# Nanobody edits against a helix-turn-helix protein

The target was a helix-turn-helix type 11 domain-containing protein from Planctomycetota.

Target sequence: MADIFSVEKSQLRRLMTLCRHLQPKTGTPMSQLMAKGKASRRTIYRDFVSLKEFGIKVELCQGGYYIRQSTAKCKQMFVDSLRKSLDKLIASCM

Starting nanobody, numbered sequentially along the chain: QVQLVESGGGLVQVGGSLRLSCVVSGSDFELAILGWYRQAPGKRREMVADIYLDGTAEYAGSVKGRFTISRDNAKKTSYLQMNNVKPEDTGVYYCRLDLRRPYWGQGTQVTVSS

Predicted starting complex, target first:
């Protein structure tokens, strides 16, 4: 589960961009994800790790990468995970 | 807990070949970027090769065409095939796993002799 302290605003914006471009089940090539995310190959792969921590698994097929969640579902999953992380933090300080 | 154990280092003659292995435990291996770095005496640790989950590899210019990185996801193992080694390849070779943060092995010595 993603930790609120582990996600910067700029990364979250990029994760949302990736989710939009990971919608086709035919897959999206890494070169296109790099272009749309304006990020290096290494950064995109680290973003895939971050997506998994939000519960979004990136899958590989012949045409590239895709996810099973809609963009709207991804947004909800980000909100839910970050809210849960915040609740845990506040509880640990009480 | 993530553990990286390197093996395969040793003495190799100039122009020879050597294969390094790194066994990884305790991680989401398939998502990680795997790498090999090296450090010669009196020098900073430098990147040698990285390999991504889709098999795409990147190399330092000094080793391109001579070294090959590969990964075996079933065995959770990274390999560095070192061919046509040169004296400047001498150093301690470190396995690296880059997931949420970098993890390092303890290193394996490679010594190139004439």
């Amino acid at each position: 589960m993603a930790d609120i302290f582990s996600v910067e605003k700029s990364q979250l914006r990029r994760l949302m961009t990736l989710c939009r471009h990971l919608q086709p089940k035919t897959g999206t090539p890494m070169s296109q994800l790099m272009a749309k995310g304006k990020a290096s190959r290494r950064t995109i792969y680290r973003d895939f790790v971050s997506l998994k921590e939000f519960g979004i698994k990136v899958e590989l097929c012949q045409g590239g990468y895709y996810i099973r969640q809609s963009t709207a579902k991804c947004k909800q999953m980000f909100v839910d995970s970050l809210r849960k992380s915040l609740d845990k933090l506040i509880a640990s300080c009480m | 807990q993530v553990q990286l154990v390197e093996s395969g280092g040793g003495l190799v003659q100039v122009g020879g070949s050597l294969r390094l292995s790194c066994v990884v435990s305790g991680s989401d291996f398939e998502l990680a970027i795997l790498g090999w770095y090296r450090q010669a005496p009196g020098k900073r640790r430098e990147m040698v090769a990285d390999i991504y989950l889709d098999g795409t590899a990147e190399y330092a210019g000094s080793v391109k065409g001579r070294f090959t990185i590969s990964r075996d996801n079933a065995k959770k193992t990274s390999y560095l095939q070192m061919n046509n080694v040169k004296p400047e390849d001498t150093g301690v070779y470190y396995c690296r796993l880059d997931l949420r943060r970098p993890y390092w092995g303890q290193g394996t010595q490679v010594t190139v002799s004439s």

All structures and binding effects described here were predicted by computation, and none was measured.

1. The first variant changed the nanobody's Asp28 to Glu and Ile33 to Val in CDR1, and Asp54 to Phe in CDR2. The predicted effect was negative. Neither the starting design nor the variant could be placed reliably on the target, so no contacts explained the difference. The edits were dropped.

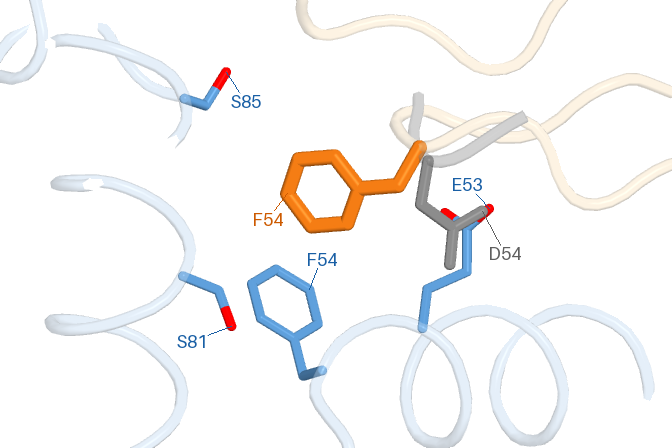
Asp54 to Phe near the target's Glu53, Phe54, Ser81 and Ser85, with the old binder laid onto the new pose, the old side chain gray, the new one orange and target residues blue. Only one of the repeated predictions is pictured each time, with dashes for its possible hydrogen bonds; a bond that most other predictions lack is treated as absent in the text.

2. In the starting design, Leu31 to Trp in CDR1 was combined with Leu53 to Phe in CDR2. The pair was expected to help greatly, and the variant became the best design so far. A well-defined complex appeared, with Trp31 against the target's Tyr45, Phe48, Val58 and Tyr65, and Phe53 also against Tyr45. Broad, flat rings probably covered this largely aromatic patch better than leucines could, although the share of each edit was unknown.

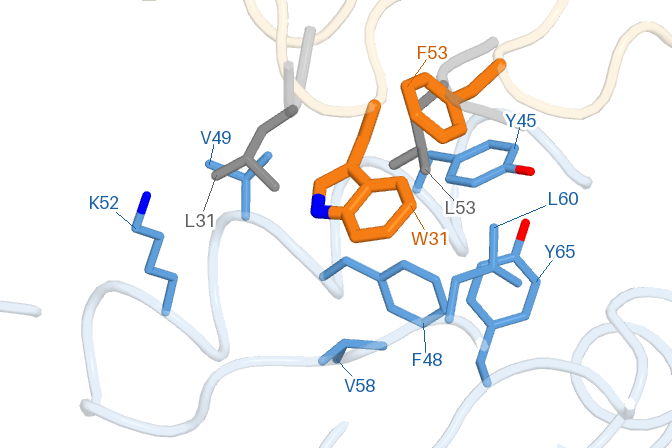
Leu31 to Trp and Leu53 to Phe beside the target's Tyr45, Phe48, Val58 and Tyr65.

3. Tyr52 to Glu in CDR2 came with Asp98 to Tyr in CDR3. The predicted effect was strongly negative, and both were discarded. Tyr52 had rested against the target's Arg41, Arg42 and Tyr45; Glu52 still touched Arg41 and formed a salt bridge with Arg42, but lost Tyr45. Asp98's own bridge to Arg42 vanished, and Tyr98 found no lasting partner. The binder also lost Thr56's contact with Arg41 and Leu99's backbone hydrogen bond to Arg46. The new charge pair apparently could not make up for these losses.

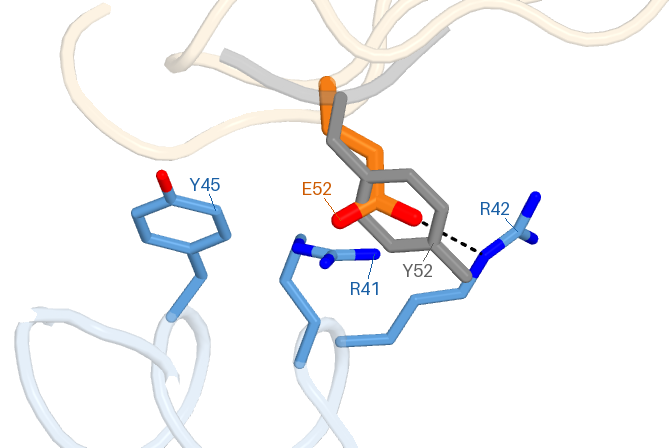
Tyr52 to Glu with the target's Arg41, Arg42 and Tyr45.

4. The next variant carried Ile33 to Thr, Tyr52 to Asp and Asp98 to Arg. These edits were expected to hurt badly and were not kept. All three original residues had touched the target's Arg42, and without them no reliable binding position emerged. Smaller polar side chains plausibly removed packing, while Arg98 put a positive charge where a negative one had paired with the target.

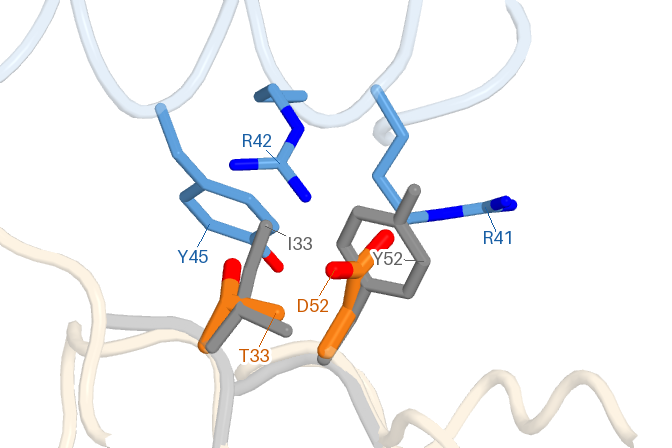
Tyr52 to Asp and Ile33 to Thr near the target's Arg41, Arg42 and Tyr45, with the variant laid onto the earlier design's pose.

5. Glu30 to Pro was tried with Trp31 to Leu and Phe53 to Leu. A large negative effect was predicted, so the best design so far stood. Glu30 had held no persistent contact, but the two rings had covered the patch around the target's Tyr45. With the leucines restored, the complex was again poorly defined, as at the start. Proline may also have constrained CDR1.

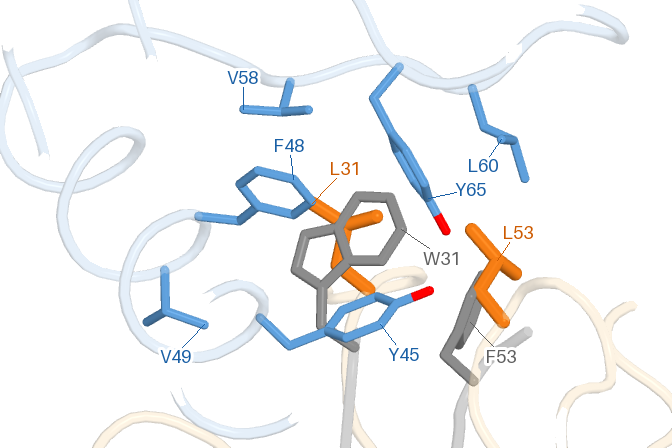
Trp31 to Leu and Phe53 to Leu by the target's Tyr45, Phe48, Val58 and Tyr65.

6. Glu30 to Ala was tested alone. It was expected to hurt and was set aside. Neither side chain touched the target consistently, yet the binder lost backbone hydrogen bonds from Asp54 to Tyr45 and from Leu99 to Arg46, and its Arg96 came close to the like-charged Arg46. The cost seemed indirect, perhaps a result of removing negative charge near a positive surface.

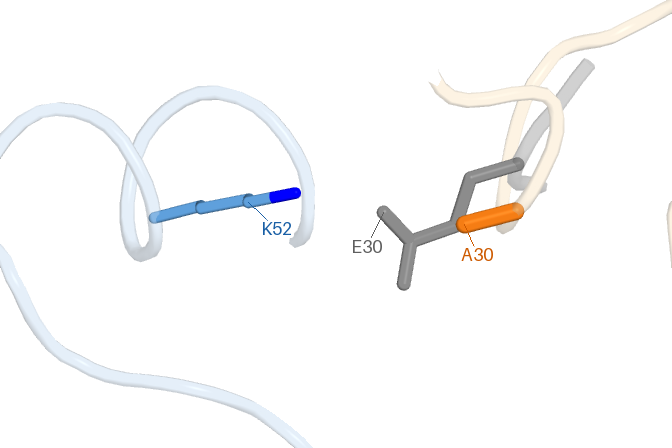
Glu30 to Ala near the target's Lys52.

7. Another single edit changed Arg100 to Val in CDR3. The predicted effect was positive, making this the best design so far. Arg100 had lain against the target's Val49 and formed a salt bridge with Glu53; valine kept only the Val49 contact. The binder's Arg96 also ceased to sit near the target's Arg42. A compact hydrophobic contact and less charge repulsion may have outweighed the lost bridge.

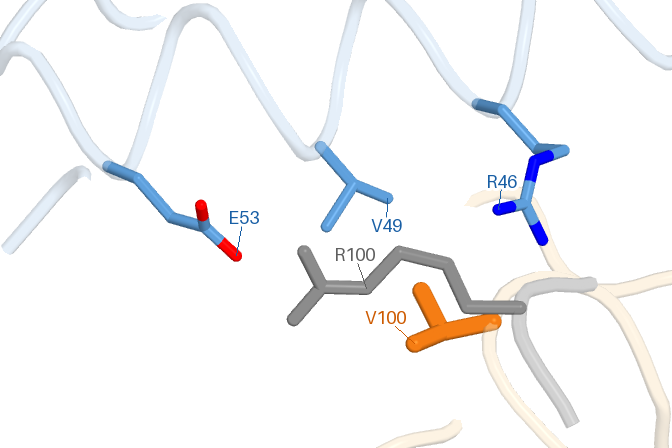
Arg100 to Val with the target's Arg46, Val49 and Glu53.

8. Phe53 to Leu, Asp54 to Thr and Leu99 to Ala were made together. They were expected to hurt severely, and none was retained. All three original residues had packed against the target's Tyr45. Asp54 had also made a salt bridge with Arg41 and a backbone hydrogen bond to Tyr45, while Leu99 had both packed against Arg46 and bonded to it through the backbone. The variant had no dependable placement, so Trp31 was evidently insufficient once these neighbours changed.

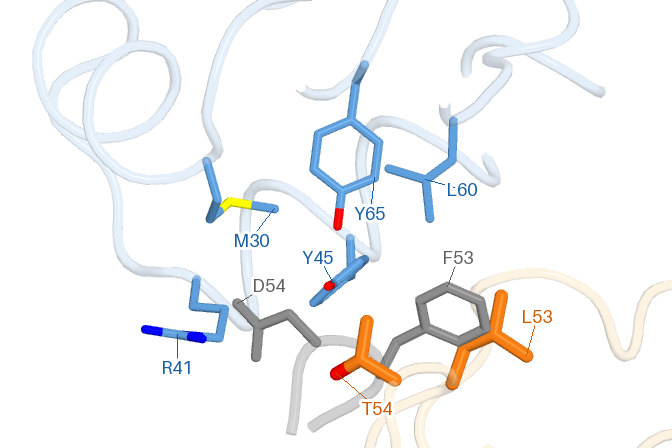
Asp54 to Thr and Phe53 to Leu near the target's Met30, Arg41, Tyr45, Leu60 and Tyr65.

9. This variant combined Trp31 to Leu, Thr56 to Val and Val100 to Arg. Its predicted effect was strongly negative, and it was abandoned. Where tryptophan had spanned the aromatic patch, Leu31 only grazed the target's Phe48. Val56 scarcely reached Arg41, and Arg100 traded Val49 for a salt bridge with Glu53. The binder gained bridges from Asp28 to Lys52 and Asp50 to Arg42, but lost one from Glu30 to Lys52, along with Leu99's packing on Tyr45. Added charge pairs again seemed a poor substitute for close packing.

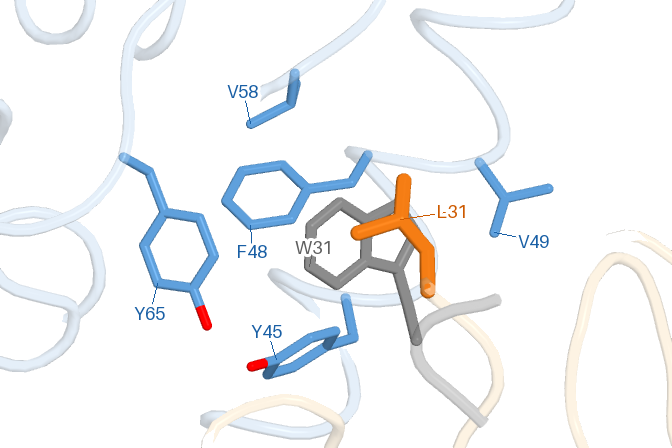
Trp31 to Leu facing the target's Tyr45, Phe48, Val49, Val58 and Tyr65.

10. Two CDR2 edits, Asp50 to Ser and Thr56 to Val, followed. They were expected to hurt considerably and were left behind. Ser50 made a hydrogen bond to the target's Arg42, where Asp50 had had no stable contact, but the whole binder shifted. Position 56 gave up Arg41 and merely brushed Tyr45, while Trp31 left Tyr45 and Phe48 for Lys52 and Lys57. Asp50's charge may have helped orient the binder, though this pair of edits could not establish that.

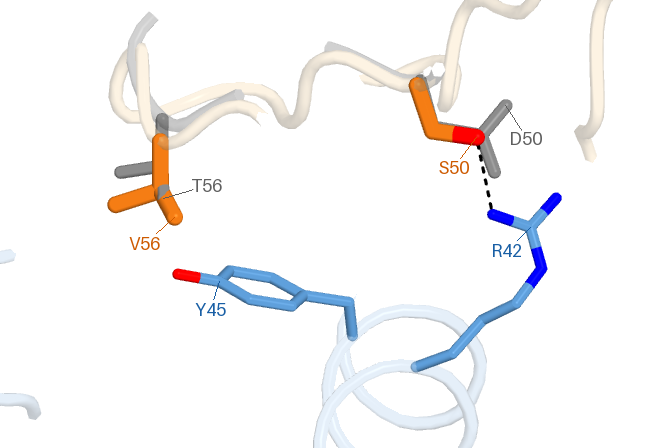
Thr56 to Val and Asp50 to Ser near the target's Arg42 and Tyr45, with the old binder laid onto the new pose.

11. Trp31 to Leu and Phe53 to Leu were joined by Thr56 to Ser. The prediction was a large negative effect, and the best design so far was unchanged. The earlier contacts with the target's aromatic patch and Arg41 gave way to an uncertain placement. Since this also happened in variant 5, the missing rings were a likelier cause than the proline there or the serine here.

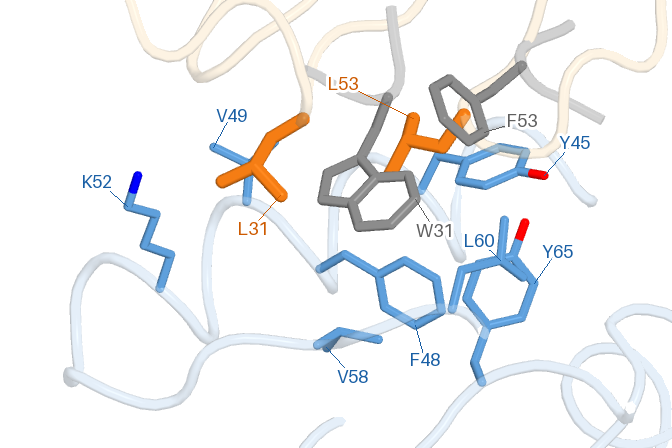
Trp31 to Leu and Phe53 to Leu near the target's Tyr45, Phe48, Val58 and Tyr65.

12. Ile33 to Phe accompanied Leu99 to Arg and Val100 to Ala. The combination was expected to hurt greatly and went no further. The original side chains had lined one target helix, Ile33 at Arg42, Leu99 at Tyr45 and Arg46, and Val100 at Val49. The variant did not settle convincingly on the target. Crowding by phenylalanine, repulsion between arginines and alanine's short reach could each have contributed.

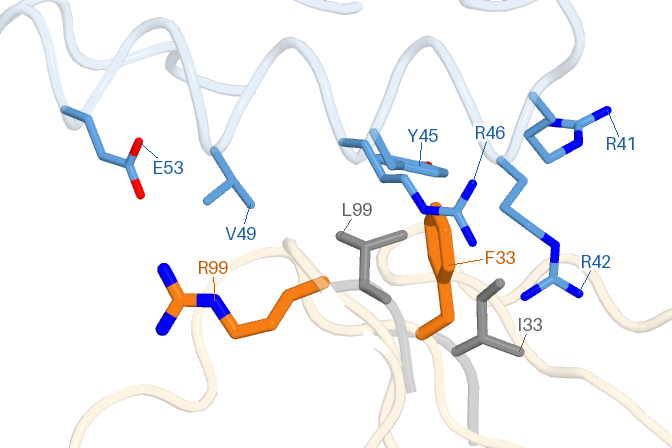
Leu99 to Arg and Ile33 to Phe near the target's Arg41, Arg42, Tyr45 and Arg46.

13. Ile33 to Asp was the only edit in this variant. Its predicted effect was strongly negative, so isoleucine stayed. Ile33 had packed against the target's Arg42, and aspartate left no well-defined complex despite its complementary charge. Arginine offers a hydrocarbon stem as well as a charged tip, and this position probably needed a nonpolar side chain, either to meet that stem or to support the binder's loops.

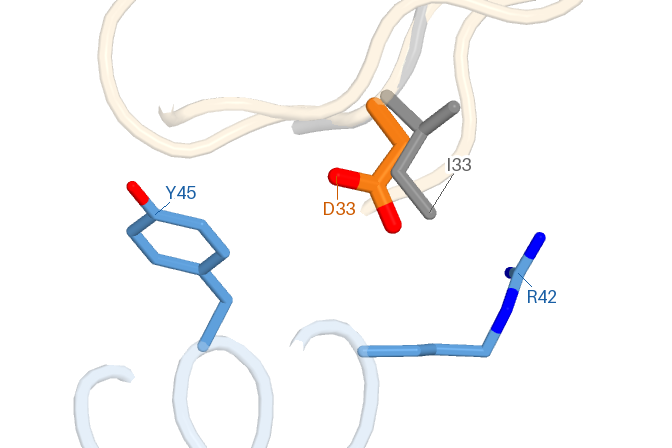
Ile33 to Asp near the target's Arg42 and Tyr45, with the variant laid onto the earlier design's pose.

14. In CDR3, Asp98 to Asn was paired with Leu99 to Tyr. Together they were expected to hurt badly, and neither was adopted. Neutral Asn98 hardly touched the target's Arg42, with which aspartate had formed a salt bridge. Tyr99 left Tyr45 and Arg46 to pack against Val49 and hydrogen-bond to Lys52, and Val100 lost its hold on Val49. Although the binder's Asp50 now paired with Arg42, its Arg96 also approached that positive charge. The loop appeared to have lost its fit along the helix.

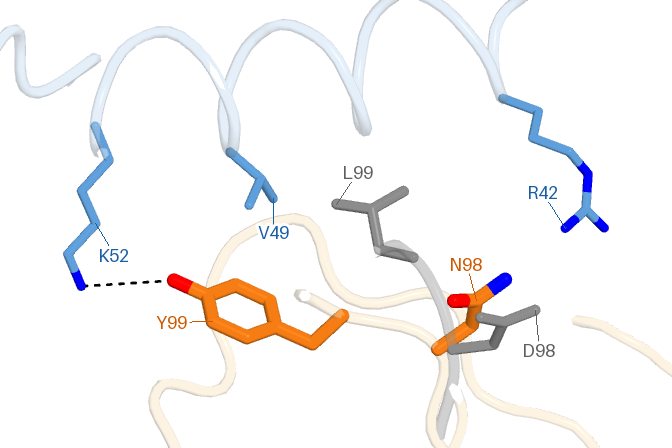
Leu99 to Tyr and Asp98 to Asn with the target's Arg42, Val49 and Lys52, the old binder laid onto the new pose.

15. Asp28 to Arg and Phe29 to Asn in CDR1 were combined with Thr56 to Val. The predicted effect was positive, and all three entered the best design so far. Positions 28 and 29, previously without lasting contacts, now lightly touched the target's Lys52 and Val49, respectively. Val56 packed against Arg41 as threonine had. Elsewhere, Asp54 gained a hydrogen bond to Tyr45 and Leu99 reached Arg42, while Glu30 lost its bridge to Lys52. The gain may have come from a closer central fit, but no one edit could be credited, and Val56 had also appeared in two poorer variants.

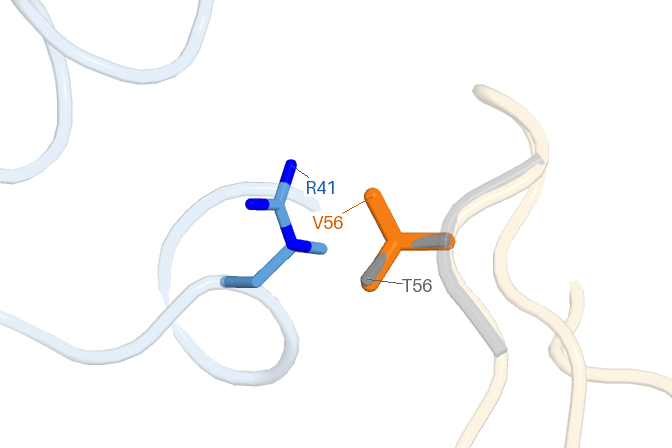
Thr56 to Val beside the target's Arg41.

16. Pro102 to Ala was made in CDR3. It was expected to make essentially no difference, and proline was retained. Neither residue made a persistent contact with the target, consistent with a position outside the interface.

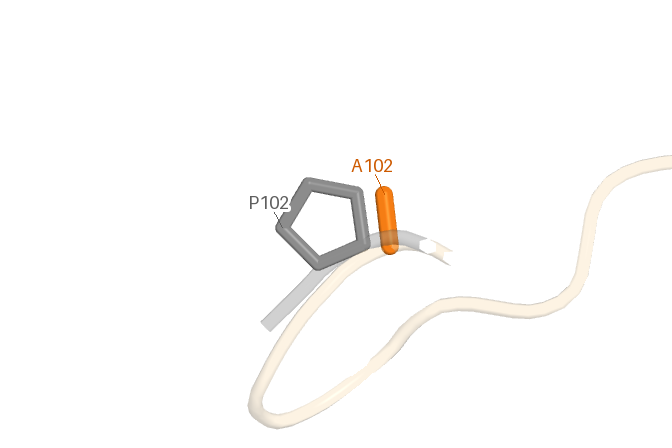
Pro102 to Ala, with no target residue close enough to be drawn.

The best design overall was variant 15, which carried Asp28 to Arg, Phe29 to Asn, Leu31 to Trp, Leu53 to Phe, Thr56 to Val and Arg100 to Val. It had a confidently modelled interface and was predicted to bind far better than the starting design.

Final sequence: QVQLVESGGGLVQVGGSLRLSCVVSGSRNEWAILGWYRQAPGKRREMVADIYFDGVAEYAGSVKGRFTISRDNAKKTSYLQMNNVKPEDTGVYYCRLDLVRPYWGQGTQVTVSS

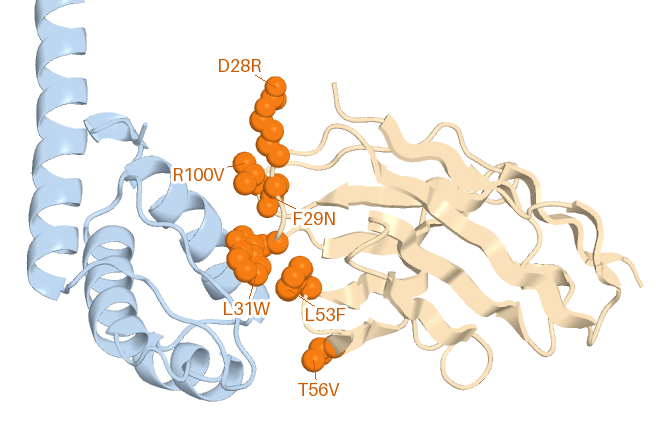
The whole final complex, with the target pale blue, the binder pale orange and the side chains that differ from the start as orange spheres.

The predictions favored a binder that surrounded the target's Tyr45 with aromatic rings: Trp31, which also covered Phe48, Val58 and Tyr65, together with Tyr52 and Phe53. Beside these, they favored acidic Asp54 and Asp98 opposite the target's Arg41 and Arg42, and aliphatic side chains along the same helix, with Ile33 at Arg42, Leu99 at Arg42, Tyr45 and Arg46, and Val100 at Val49. Either threonine or valine at position 56 could pack against Arg41.

The predictions disfavored shrinking the rings, placing aspartate at position 33, restoring arginine at 100 and changing Glu30 to Ala. Variants that removed the acids at 50, 54 or 98 or replaced Leu99 also fared poorly, though always with other edits present. On this positively charged surface, new salt bridges did not rescue designs that had given up their modelled packing around Tyr45.